# Designing a minibinder for a DMP19 C-terminal domain protein

The surface that the binder covers is mostly helical, with short stretches of loop, and mixes charged side chains with polar and hydrophobic ones. It belongs to the DNA mimic protein DMP19 C-terminal domain-containing protein from Opitutaceae, and the sequence shown may be just one domain of it. All structures and binding effects here are computed rather than measured, so they may be mistaken.

Target sequence: MNADLAMQRALDRLKRLGFAGLSEEEKTLAAIWHFESKVANAGFERYFKTVDGELARHAPAAFRAVEARTQAEIAEQANAVFGPGGVPTDPRLREQALRTLSDEARRTFDALERRYFESARDLEDRLARYLERHAPAAR

Starting binder: MSEREEFIEEAREMREKLSEELDVLNEKARRSGLNSPDMKAYVKARTEYAQWSLAYFEALEQED

The predicted pose of the binder on its target:
Amino acid sequence: MNADLAMQRALDRLKRLGFAGLSEEEKTLAAIWHFESKVANAGFERYFKTVDGELARHAPAAFRAVEARTQAEIAEQANAVFGPGGVPTDPRLREQALRTLSDEARRTFDALERRYFESARDLEDRLARYLERHAPAAR
Amino acid sequence: MSEREEFIEEAREMREKLSEELDVLNEKARRSGLNSPDMKAYVKARTEYAQWSLAYFEALEQED
């Protein structure tokens, strides 16, 4: 329940304020939601075609923040397909890179997608623990 | 066409169909809220997509 409300709020604020206007917790939730909703629904090519570049660049850190180490590695390796400069924030440059993917890069995305589906069963619990650690408290 | 090749084609088609359904269901679930019937439908379809995807990738790997 709290995680559901926190996620809804983060996504609503992302729309209103953009990535830079989010708190660290909101960036974490928004990046994970977009990763989950695109990779799990359509794969990495669609994810990179549709996600905001700032969210894609943040996804490895977001998964590390919730202690989802395997998903963080997957996100980091997927981002590395774009080379040492990382995921382009310009959607035109990102789409051009996707159109010119080598067969090896496409196989890398397939392997990462398979690994993601084999490993992504406890993320809800990790999000709940993350939110408990970062809940505003009367301290 | 072998049984394996027929399955790969079936799984590809099913993944495409479910991906299209998931685009629609994702938006409905987002608007209706995380405890809604729309969210339950989305989660069910996502589970089915994941199952077909794993079977698809396993079948591709057997081809060598």
């Amino acid at each position: 329940m709290n995680a559901d409300l926190a996620m809804q709020r983060a996504l609503d604020r992302l729309k209103r304020l953009g990535f830079a206007g989010l708190s660290e917790e909101e960036k974490t939730l928004a990046a994970i939601w977009h990763f989950e909703s695109k990779v799990a629904n359509a794969g990495f090519e669609r994810y990179f075609k549709t996600v905001d570049g700032e969210l894609a660049r943040h996804a490895p850190a977001a998964f590390r923040a919730v202690e989802a180490r395997t998903q963080a590695e997957i996100a980091e390796q997927a981002n590395a397909v774009f080379g040492p400069g990382g995921v382009p924030t310009d959607p035109r440059l990102r789409e051009q890179a996707l159109r010119t993917l080598s067969d090896e890069a496409r196989r890398t995305f397939d392997a990462l997608e398979r690994r993601y589906f084999e490993s992504a069963r406890d993320l809800e619990d990790r999000l709940a623990r993350y939110l408990e650690r970062h809940a505003p408290a009367a301290r | 066409m072998s049984e394996r090749e027929e399955f790969i084609e079936e799984a590809r088609e099913m993944r495409e169909k479910l991906s299209e359904e998931l685009d629609v269901l994702n938006e409905k679930a987002r608007r209706s809220g995380l405890n809604s019937p729309d969210m339950k439908a989305y989660v069910k379809a996502r589970t089915e997509y994941a199952q077909w995807s794993l079977a698809y990738f396993e079948a591709l790997e057997q081809e060598d």

The binder has 64 residues, in two helices joined by a loop, and at the outset the model cannot place it reliably on the target. A script chooses the replacements, always in the binder. Each candidate is built from and compared with the baseline, the best design up to that point.

## Glycine in place of Asn26, glutamate in place of Ala50, serine in place of Glu58

Predicted affinity is about the same, and the starting design remains the baseline. In the second helix, Glu50 lies against the target's Phe117 and forms a salt bridge with its Arg121, while Ser58 grazes its Arg114. Gly26, in the first helix, finds no lasting partner. These contacts bring no clear gain.

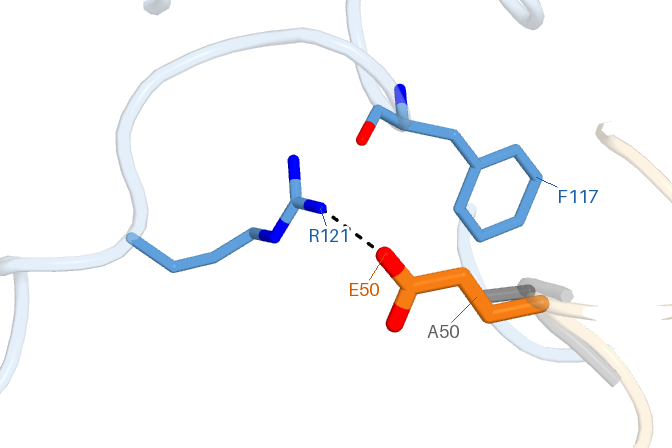
Glutamate in place of Ala50 near the target's Phe117 and Arg121, with the old side chain gray, the new one orange and target residues blue. Only one of the repeated predictions is pictured each time, with dashes for its possible hydrogen bonds; a bond that most other predictions lack is treated as absent in the text.

## Phenylalanine in place of Leu34, leucine in place of Ala50

By the model, this candidate is less likely to bind, and it is set aside. Both replacements add hydrophobic bulk, in the loop and second helix respectively. Neither design has a dependable placement, so contacts cannot explain the decline.

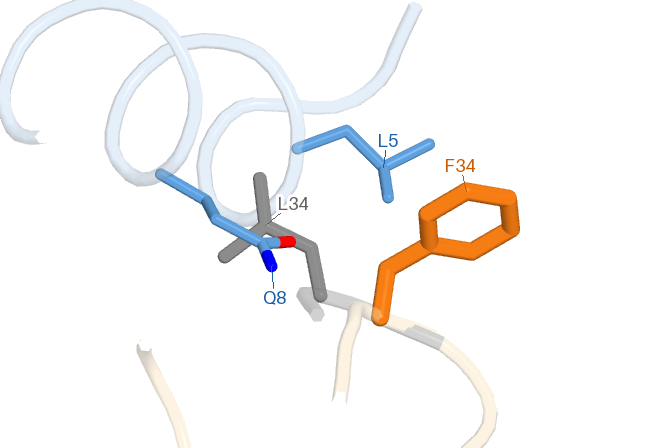
Phenylalanine in place of Leu34 near the target's Leu5 and Gln8, with the old binder laid onto the new pose.

## Aspartate in place of Thr47, aspartate in place of Glu58

The modelled interaction gets stronger, and this candidate becomes the baseline. The binder now has a defined placement, with Asp58 forming a salt bridge to the target's Arg114. Asp47, on the same helix, has no consistent contact. Aspartate keeps glutamate's charge on a shorter side chain, which may suit the spacing here, but either replacement could be responsible.

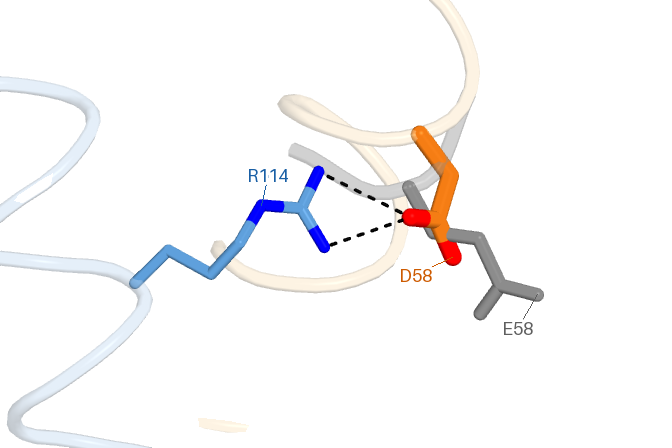
Aspartate in place of Glu58, beside the target's Arg114.

## Tryptophan in place of Arg46, lysine in place of Ala50, isoleucine in place of Leu54

Predicted affinity is much lower, so the baseline stands. In the baseline, Arg46 rests on the target's Ala40, close to the like charge of its Arg121. Ala50 and Leu54 cover the target's Phe117, and Leu54 also meets its Arg114. The candidate loses any reliable placement. Tryptophan may crowd this face, and lysine brings positive charge to an arginine-rich patch.

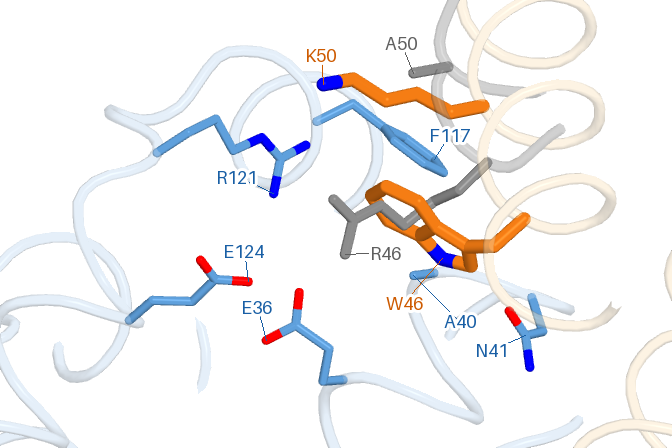
Tryptophan in place of Arg46 and lysine in place of Ala50, with target residues including Ala40, Phe117 and Arg121.

## Glutamine in place of Gly33, glycine in place of Ala50

The model rates this candidate less likely to bind, and it is dropped. Gly33 in the loop only brushed the target's Asp4, while Ala50 touched its Phe117. The binder's position now becomes uncertain. Glycine removes the methyl group facing that ring and tends to loosen helices, though glutamine could also restrict the loop.

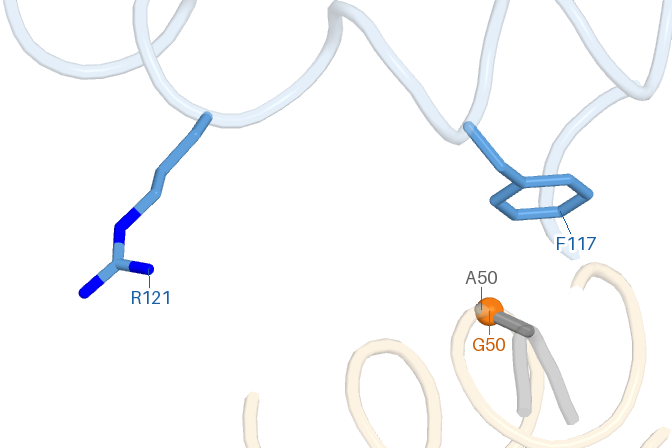
Glycine in place of Ala50, near the target's Phe117 and Arg121.

## Lysine in place of Arg15, lysine in place of Leu34, arginine in place of Glu61

Predicted affinity hardly moves, and the baseline is kept. Position 15 goes from a salt bridge with the target's Glu113 to a glancing contact. Position 34 trades contact with the target's Asp4 for a salt bridge to its Glu124. Arg61 puts a like charge near the target's Arg114, where Glu61 paired with it, and the binder's Arg30 loses its backbone hydrogen bond to the target's Gln8. The new bridge may offset the losses, or these contacts may matter little.

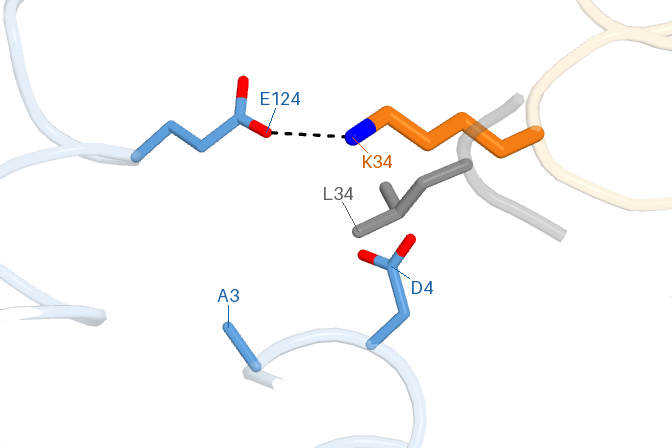
Lysine in place of Leu34, with the target's Ala3, Asp4 and Glu124.

## Histidine in place of Leu22, tyrosine in place of Leu54

The modelled interaction gets weaker, and neither replacement is kept. Leu22 in the first helix lay against the target's Asn41, and Leu54 against its Arg114 and Phe117. With rings at both positions, the model cannot settle on a placement, perhaps because they fit these spaces less well than leucine.

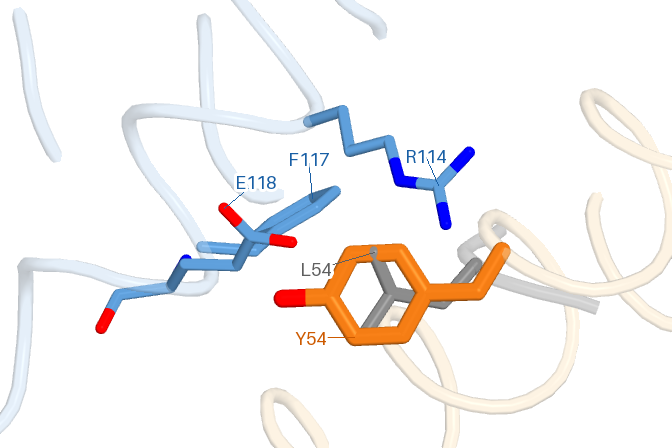
Tyrosine in place of Leu54, with the target's Arg114, Phe117 and Glu118.

## Glutamine in place of Asn26, phenylalanine in place of Tyr49

This candidate is more likely to bind, by the model, and takes over as the baseline. Asn26 touched the target's Trp33, whereas the longer Gln26 lies along its Ser37 and hydrogen bonds to its Asn41. Phe49 keeps tyrosine's contacts with the target's Ala40, Asn41 and Phe117 and adds Ala42. Shedding the hydroxyl may let the ring sit more snugly, although the two effects cannot be separated.

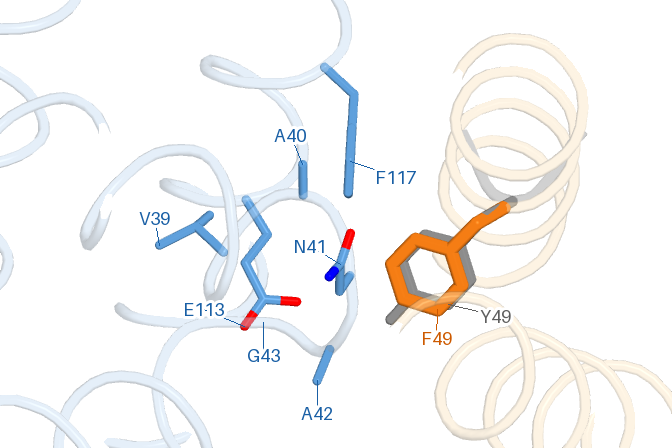
Phenylalanine in place of Tyr49, with target residues including Ala40, Asn41, Ala42 and Phe117.

## Arginine in place of Ser19, glutamate in place of Tyr42, valine in place of Leu54

Predicted affinity falls sharply, and the candidate is discarded. Ser19 hydrogen bonded to the backbone of the target's Asn41 and touched its Ala42, and the binder's Tyr42 also hydrogen bonded to Asn41. No dependable placement remains. Disturbing these polar partners could explain that, as could valine's shorter reach toward the target's Arg114 and Phe117.

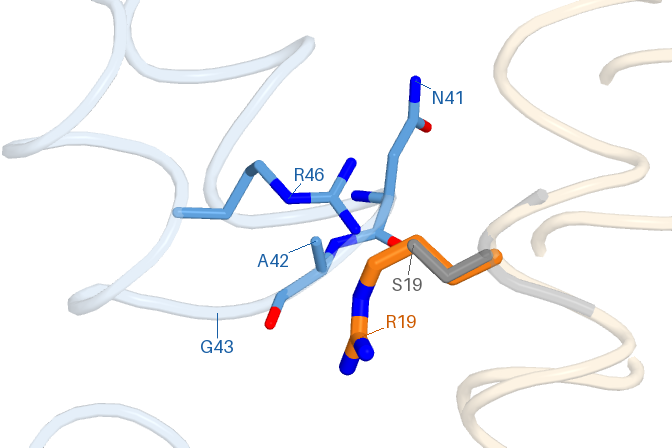
Arginine in place of Ser19, laid onto the earlier design's pose near the target's Asn41, Ala42, Gly43 and Arg46.

## Arginine in place of Met39, phenylalanine in place of Ala50

The modelled interaction weakens, leaving the baseline as it is. Position 39 has no consistent target contact before or after. Phe50 still meets the target's Phe117, but its neighbors lose contacts: Arg46 with the target's Ala40, Phe49 with its Ala42, and Leu54 with its Arg114. The large ring may be propping the second helix away from the surface.

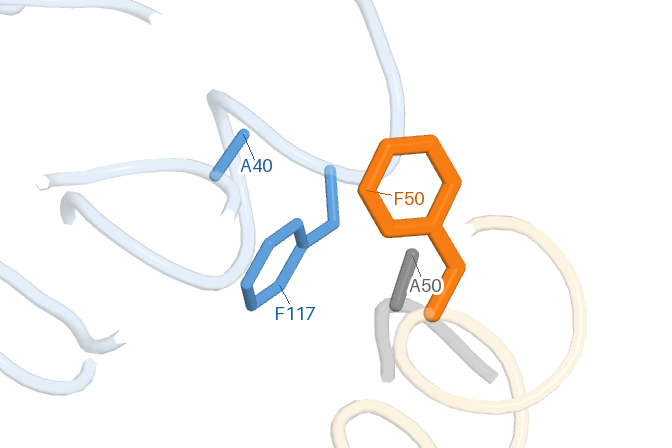
Phenylalanine in place of Ala50, with the target's Ala40 and Phe117.

## Threonine in place of Arg30, tryptophan in place of Asp58

By the model, binding is far less likely, and the baseline holds. Arg30, late in the first helix, made a backbone hydrogen bond to the target's Gln8, and Asp58 paired with its Arg114. The candidate cannot be placed with confidence. Tryptophan swaps that charge pair for bulk, and threonine is a poorer helix former, so either could contribute.

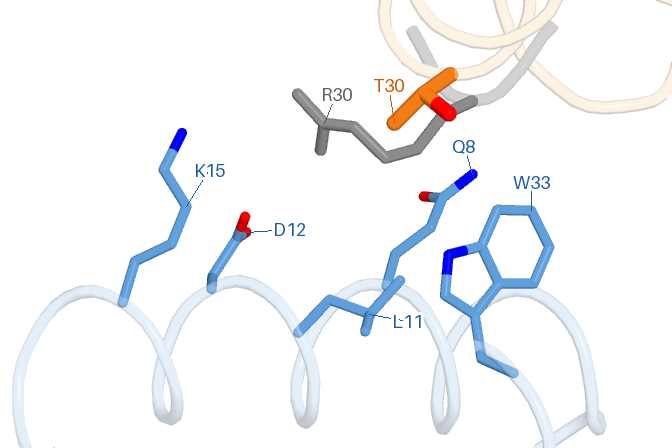
Threonine in place of Arg30, with target residues including Gln8, Leu11 and Trp33.

## Threonine in place of Asp23, leucine in place of Tyr42, asparagine in place of Phe57

Predicted affinity is far lower, and nothing carries forward. Asp23 formed a salt bridge with the target's Arg46, and Tyr42 a hydrogen bond with its Asn41. Phe57 lay across the target's Asp110, Glu113 and Arg114, with a backbone hydrogen bond to the last. The placement is now uncertain. Small, polar asparagine may cover the carbon stems of these side chains poorly, and the other replacements remove polar links.

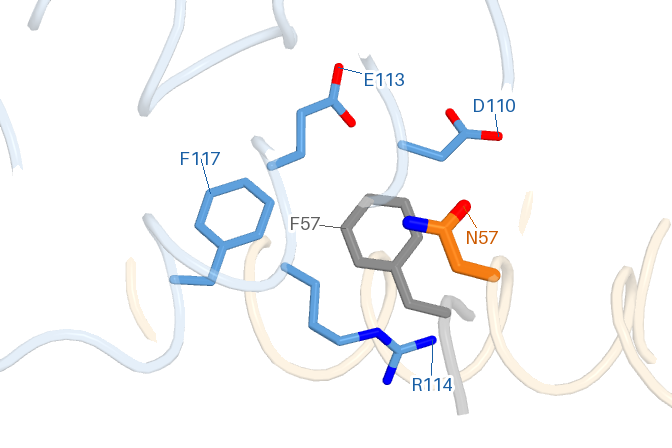
Asparagine in place of Phe57, with the target's Asp110, Glu113, Arg114 and Phe117.

## Tyrosine in place of Gln26, histidine in place of Phe57

The modelled interaction gets much weaker, so the baseline stays. Gln26's contacts with the target's Ser37 and Asn41, and Phe57's around its Arg114, give way to an unresolved placement. Tyrosine may be too bulky where the amide sat, while histidine keeps a ring at position 57 but is considerably more polar.

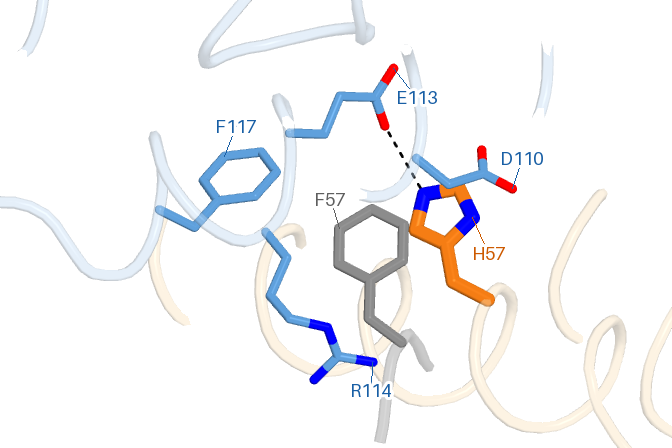
Histidine in place of Phe57, with the target's Asp110, Glu113, Arg114 and Phe117.

## Alanine in place of Arg30, glycine in place of Leu34, isoleucine in place of Phe49

The model finds this candidate much less likely to bind, and it is not kept. Arg30 and Leu34 met the target's Gln8 and Asp4, while Phe49 spanned its Ala40, Asn41, Ala42 and Phe117. Every replacement shrinks a side chain, and the binder has no reliable position. Isoleucine may be unable to bridge the surface that the flat ring covered.

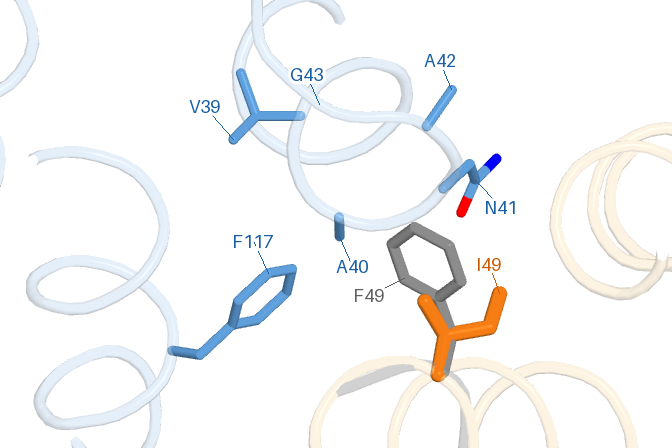
Isoleucine in place of Phe49, laid onto the earlier design's pose with target residues including Ala40, Asn41, Ala42 and Phe117.

## Tyrosine in place of Ser19, alanine in place of Asp23, glycine in place of Leu60

Predicted affinity is essentially level, and the baseline is unchanged. Tyr19 leans on the target's Asn41 where serine bonded to its backbone. Ala23 gives up the salt bridge to the target's Arg46, and Gly60 a faint contact with its Asp110.

The binder also shifts. Its Gln26 hydrogen bonds to the backbone of the target's Ser37 instead of to Asn41, Arg30 reaches the target's Leu11, and Leu34 its Leu127. Meanwhile, Arg15 parts from the target's Glu113 and Leu22 from its Asn41. Gains and losses appear to balance.

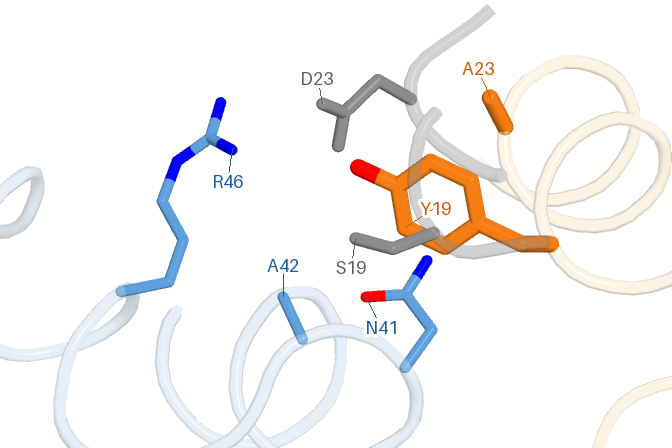
Tyrosine in place of Ser19 and alanine in place of Asp23, with the target's Asn41, Ala42 and Arg46.

## Asparagine in place of Leu22, leucine in place of Arg46, leucine in place of Phe57

The modelled interaction gets much stronger, making this candidate the baseline. Asn22 hydrogen bonds to the target's Asn41, which leucine only touched. Leu46 keeps contact with the target's Ala40, adds Asn41, and removes a positive charge from an arginine-rich area. Leu57 preserves phenylalanine's contacts with the target's Asp110, Glu113 and Arg114.

The binder's Asp23 and the backbone of its Ser19 also gain hydrogen bonds to Asn41, while Gln26 switches from Asn41 to the backbone of the target's Ser37. Arg15 loses its bridge to the target's Glu113, and Ser19 its contact with Ala42. The richer network around Asn41 is a plausible cause, but no replacement is tested alone.

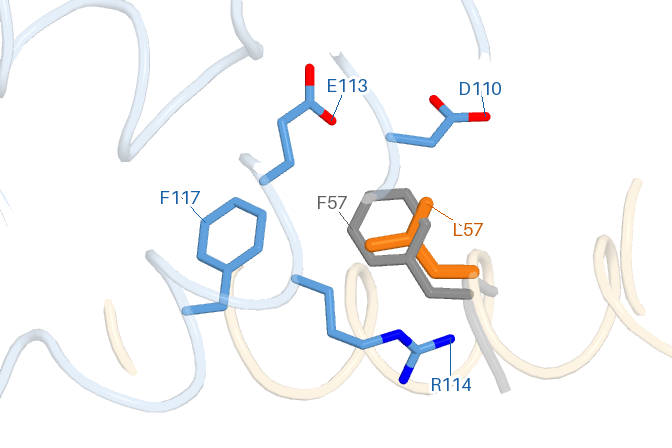
Leucine in place of Phe57, with the target's Asp110, Glu113, Arg114 and Phe117.

## Arginine in place of Met39, aspartate in place of Val43, histidine in place of Leu57

Binding becomes far less likely in the model, and the baseline is retained. In the baseline, Met39 touches the target's Trp33, Val43 its Glu124, and Leu57 the patch around its Arg114. All become charged or polar, and the placement turns unreliable. Asp43 may be repelled by Glu124, and histidine at position 57 again accompanies a large loss.

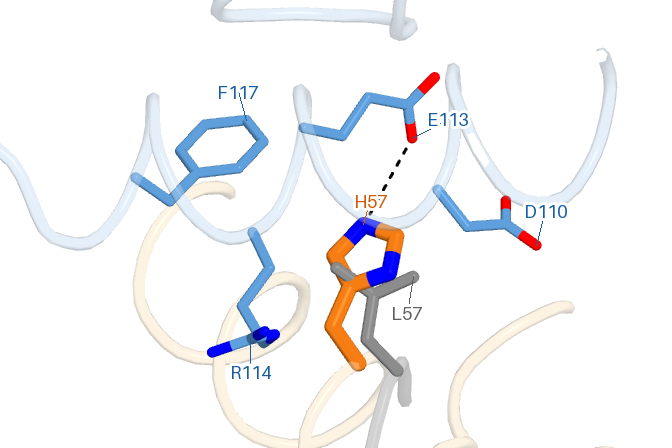
Histidine in place of Leu57, with the target's Asp110, Glu113, Arg114 and Phe117.

## Glutamate in place of Asn22, asparagine in place of Asp23, histidine in place of Lys40

Predicted affinity drops steeply, and the candidate is set aside. Asn22 and Asp23 both hydrogen bonded to the target's Asn41, whereas Lys40 only skimmed its Glu124. The model no longer places the binder reliably. Glutamate is longer than asparagine and cannot donate a hydrogen bond, while Asn23 turns an acceptor oxygen into a donor group, so the network may no longer match.

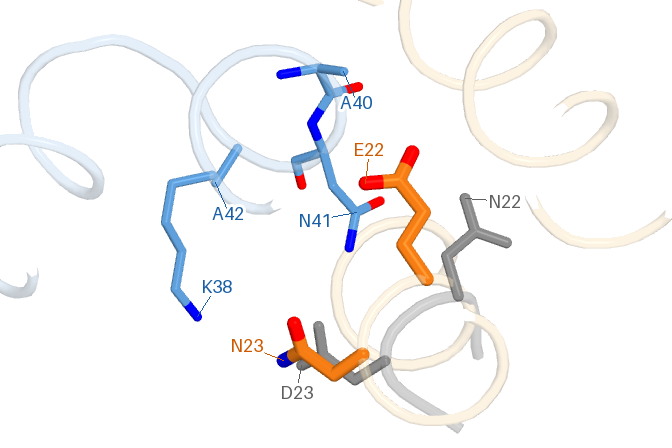
Asparagine in place of Asp23 and glutamate in place of Asn22, laid onto the earlier design's pose near the target's Lys38, Ala40, Asn41 and Ala42.

## Alanine in place of Glu16, aspartate in place of Glu61

The modelled interaction is about as strong as before, and the baseline stays. Position 16 makes no consistent target contact with either side chain. Asp61 keeps the salt bridge to the target's Arg114, suggesting that either acid can reach it.

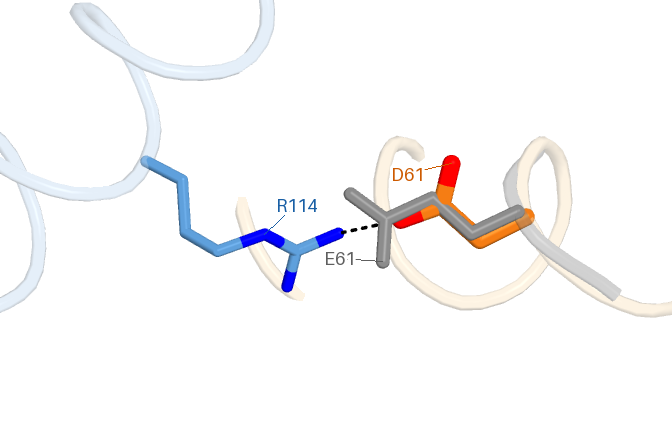
Aspartate in place of Glu61, beside the target's Arg114.

## The final design

The best design carries asparagine in place of Leu22, glutamine in place of Asn26, leucine in place of Arg46, aspartate in place of Thr47, phenylalanine in place of Tyr49, leucine in place of Phe57 and aspartate in place of Glu58. Its predicted affinity is far higher than the starting design's, and the model is confident of its interface.

Final binder: MSEREEFIEEAREMREKLSEENDVLQEKARRSGLNSPDMKAYVKALDEFAQWSLAYLDALEQED

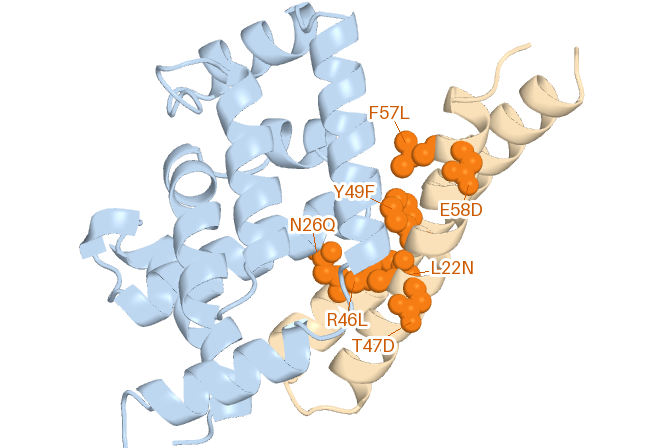
The whole final complex, with the target pale blue, the binder pale orange and side chains that differ from the start as orange spheres.

## What the predictions favor

Most replacements come in groups, so these preferences are inferences. On the binder's first helix, the predictions favor compact polar side chains around the target's Asn41: Ser19, Asn22 and Asp23. Gln26 adds a hydrogen bond to the backbone of the target's Ser37. Further along, Arg30 and Met39 cover the target's Trp33, while the loop's Leu34 and Asn35 hold its Asp4.

On the second helix, they favor a largely hydrophobic stripe over the target's Ala40, Arg114 and Phe117: leucine at 46, a phenylalanine ring at 49, small alanine at 50, and leucines at 54 and 57. Acids border it, with Asp47 pairing with the target's Arg121, and Asp58 and Glu61 with its Arg114. Binder positions 15, 16, 60 and 61 appear more tolerant.

The predictions argue against bulky hydrophobic residues, lysine or glycine at binder position 50, although glutamate appears in a candidate that holds level. They also disfavor isoleucine, valine or tyrosine at 54, polar side chains at 57, tryptophan at 46 or 58, and histidine or glutamate at 22.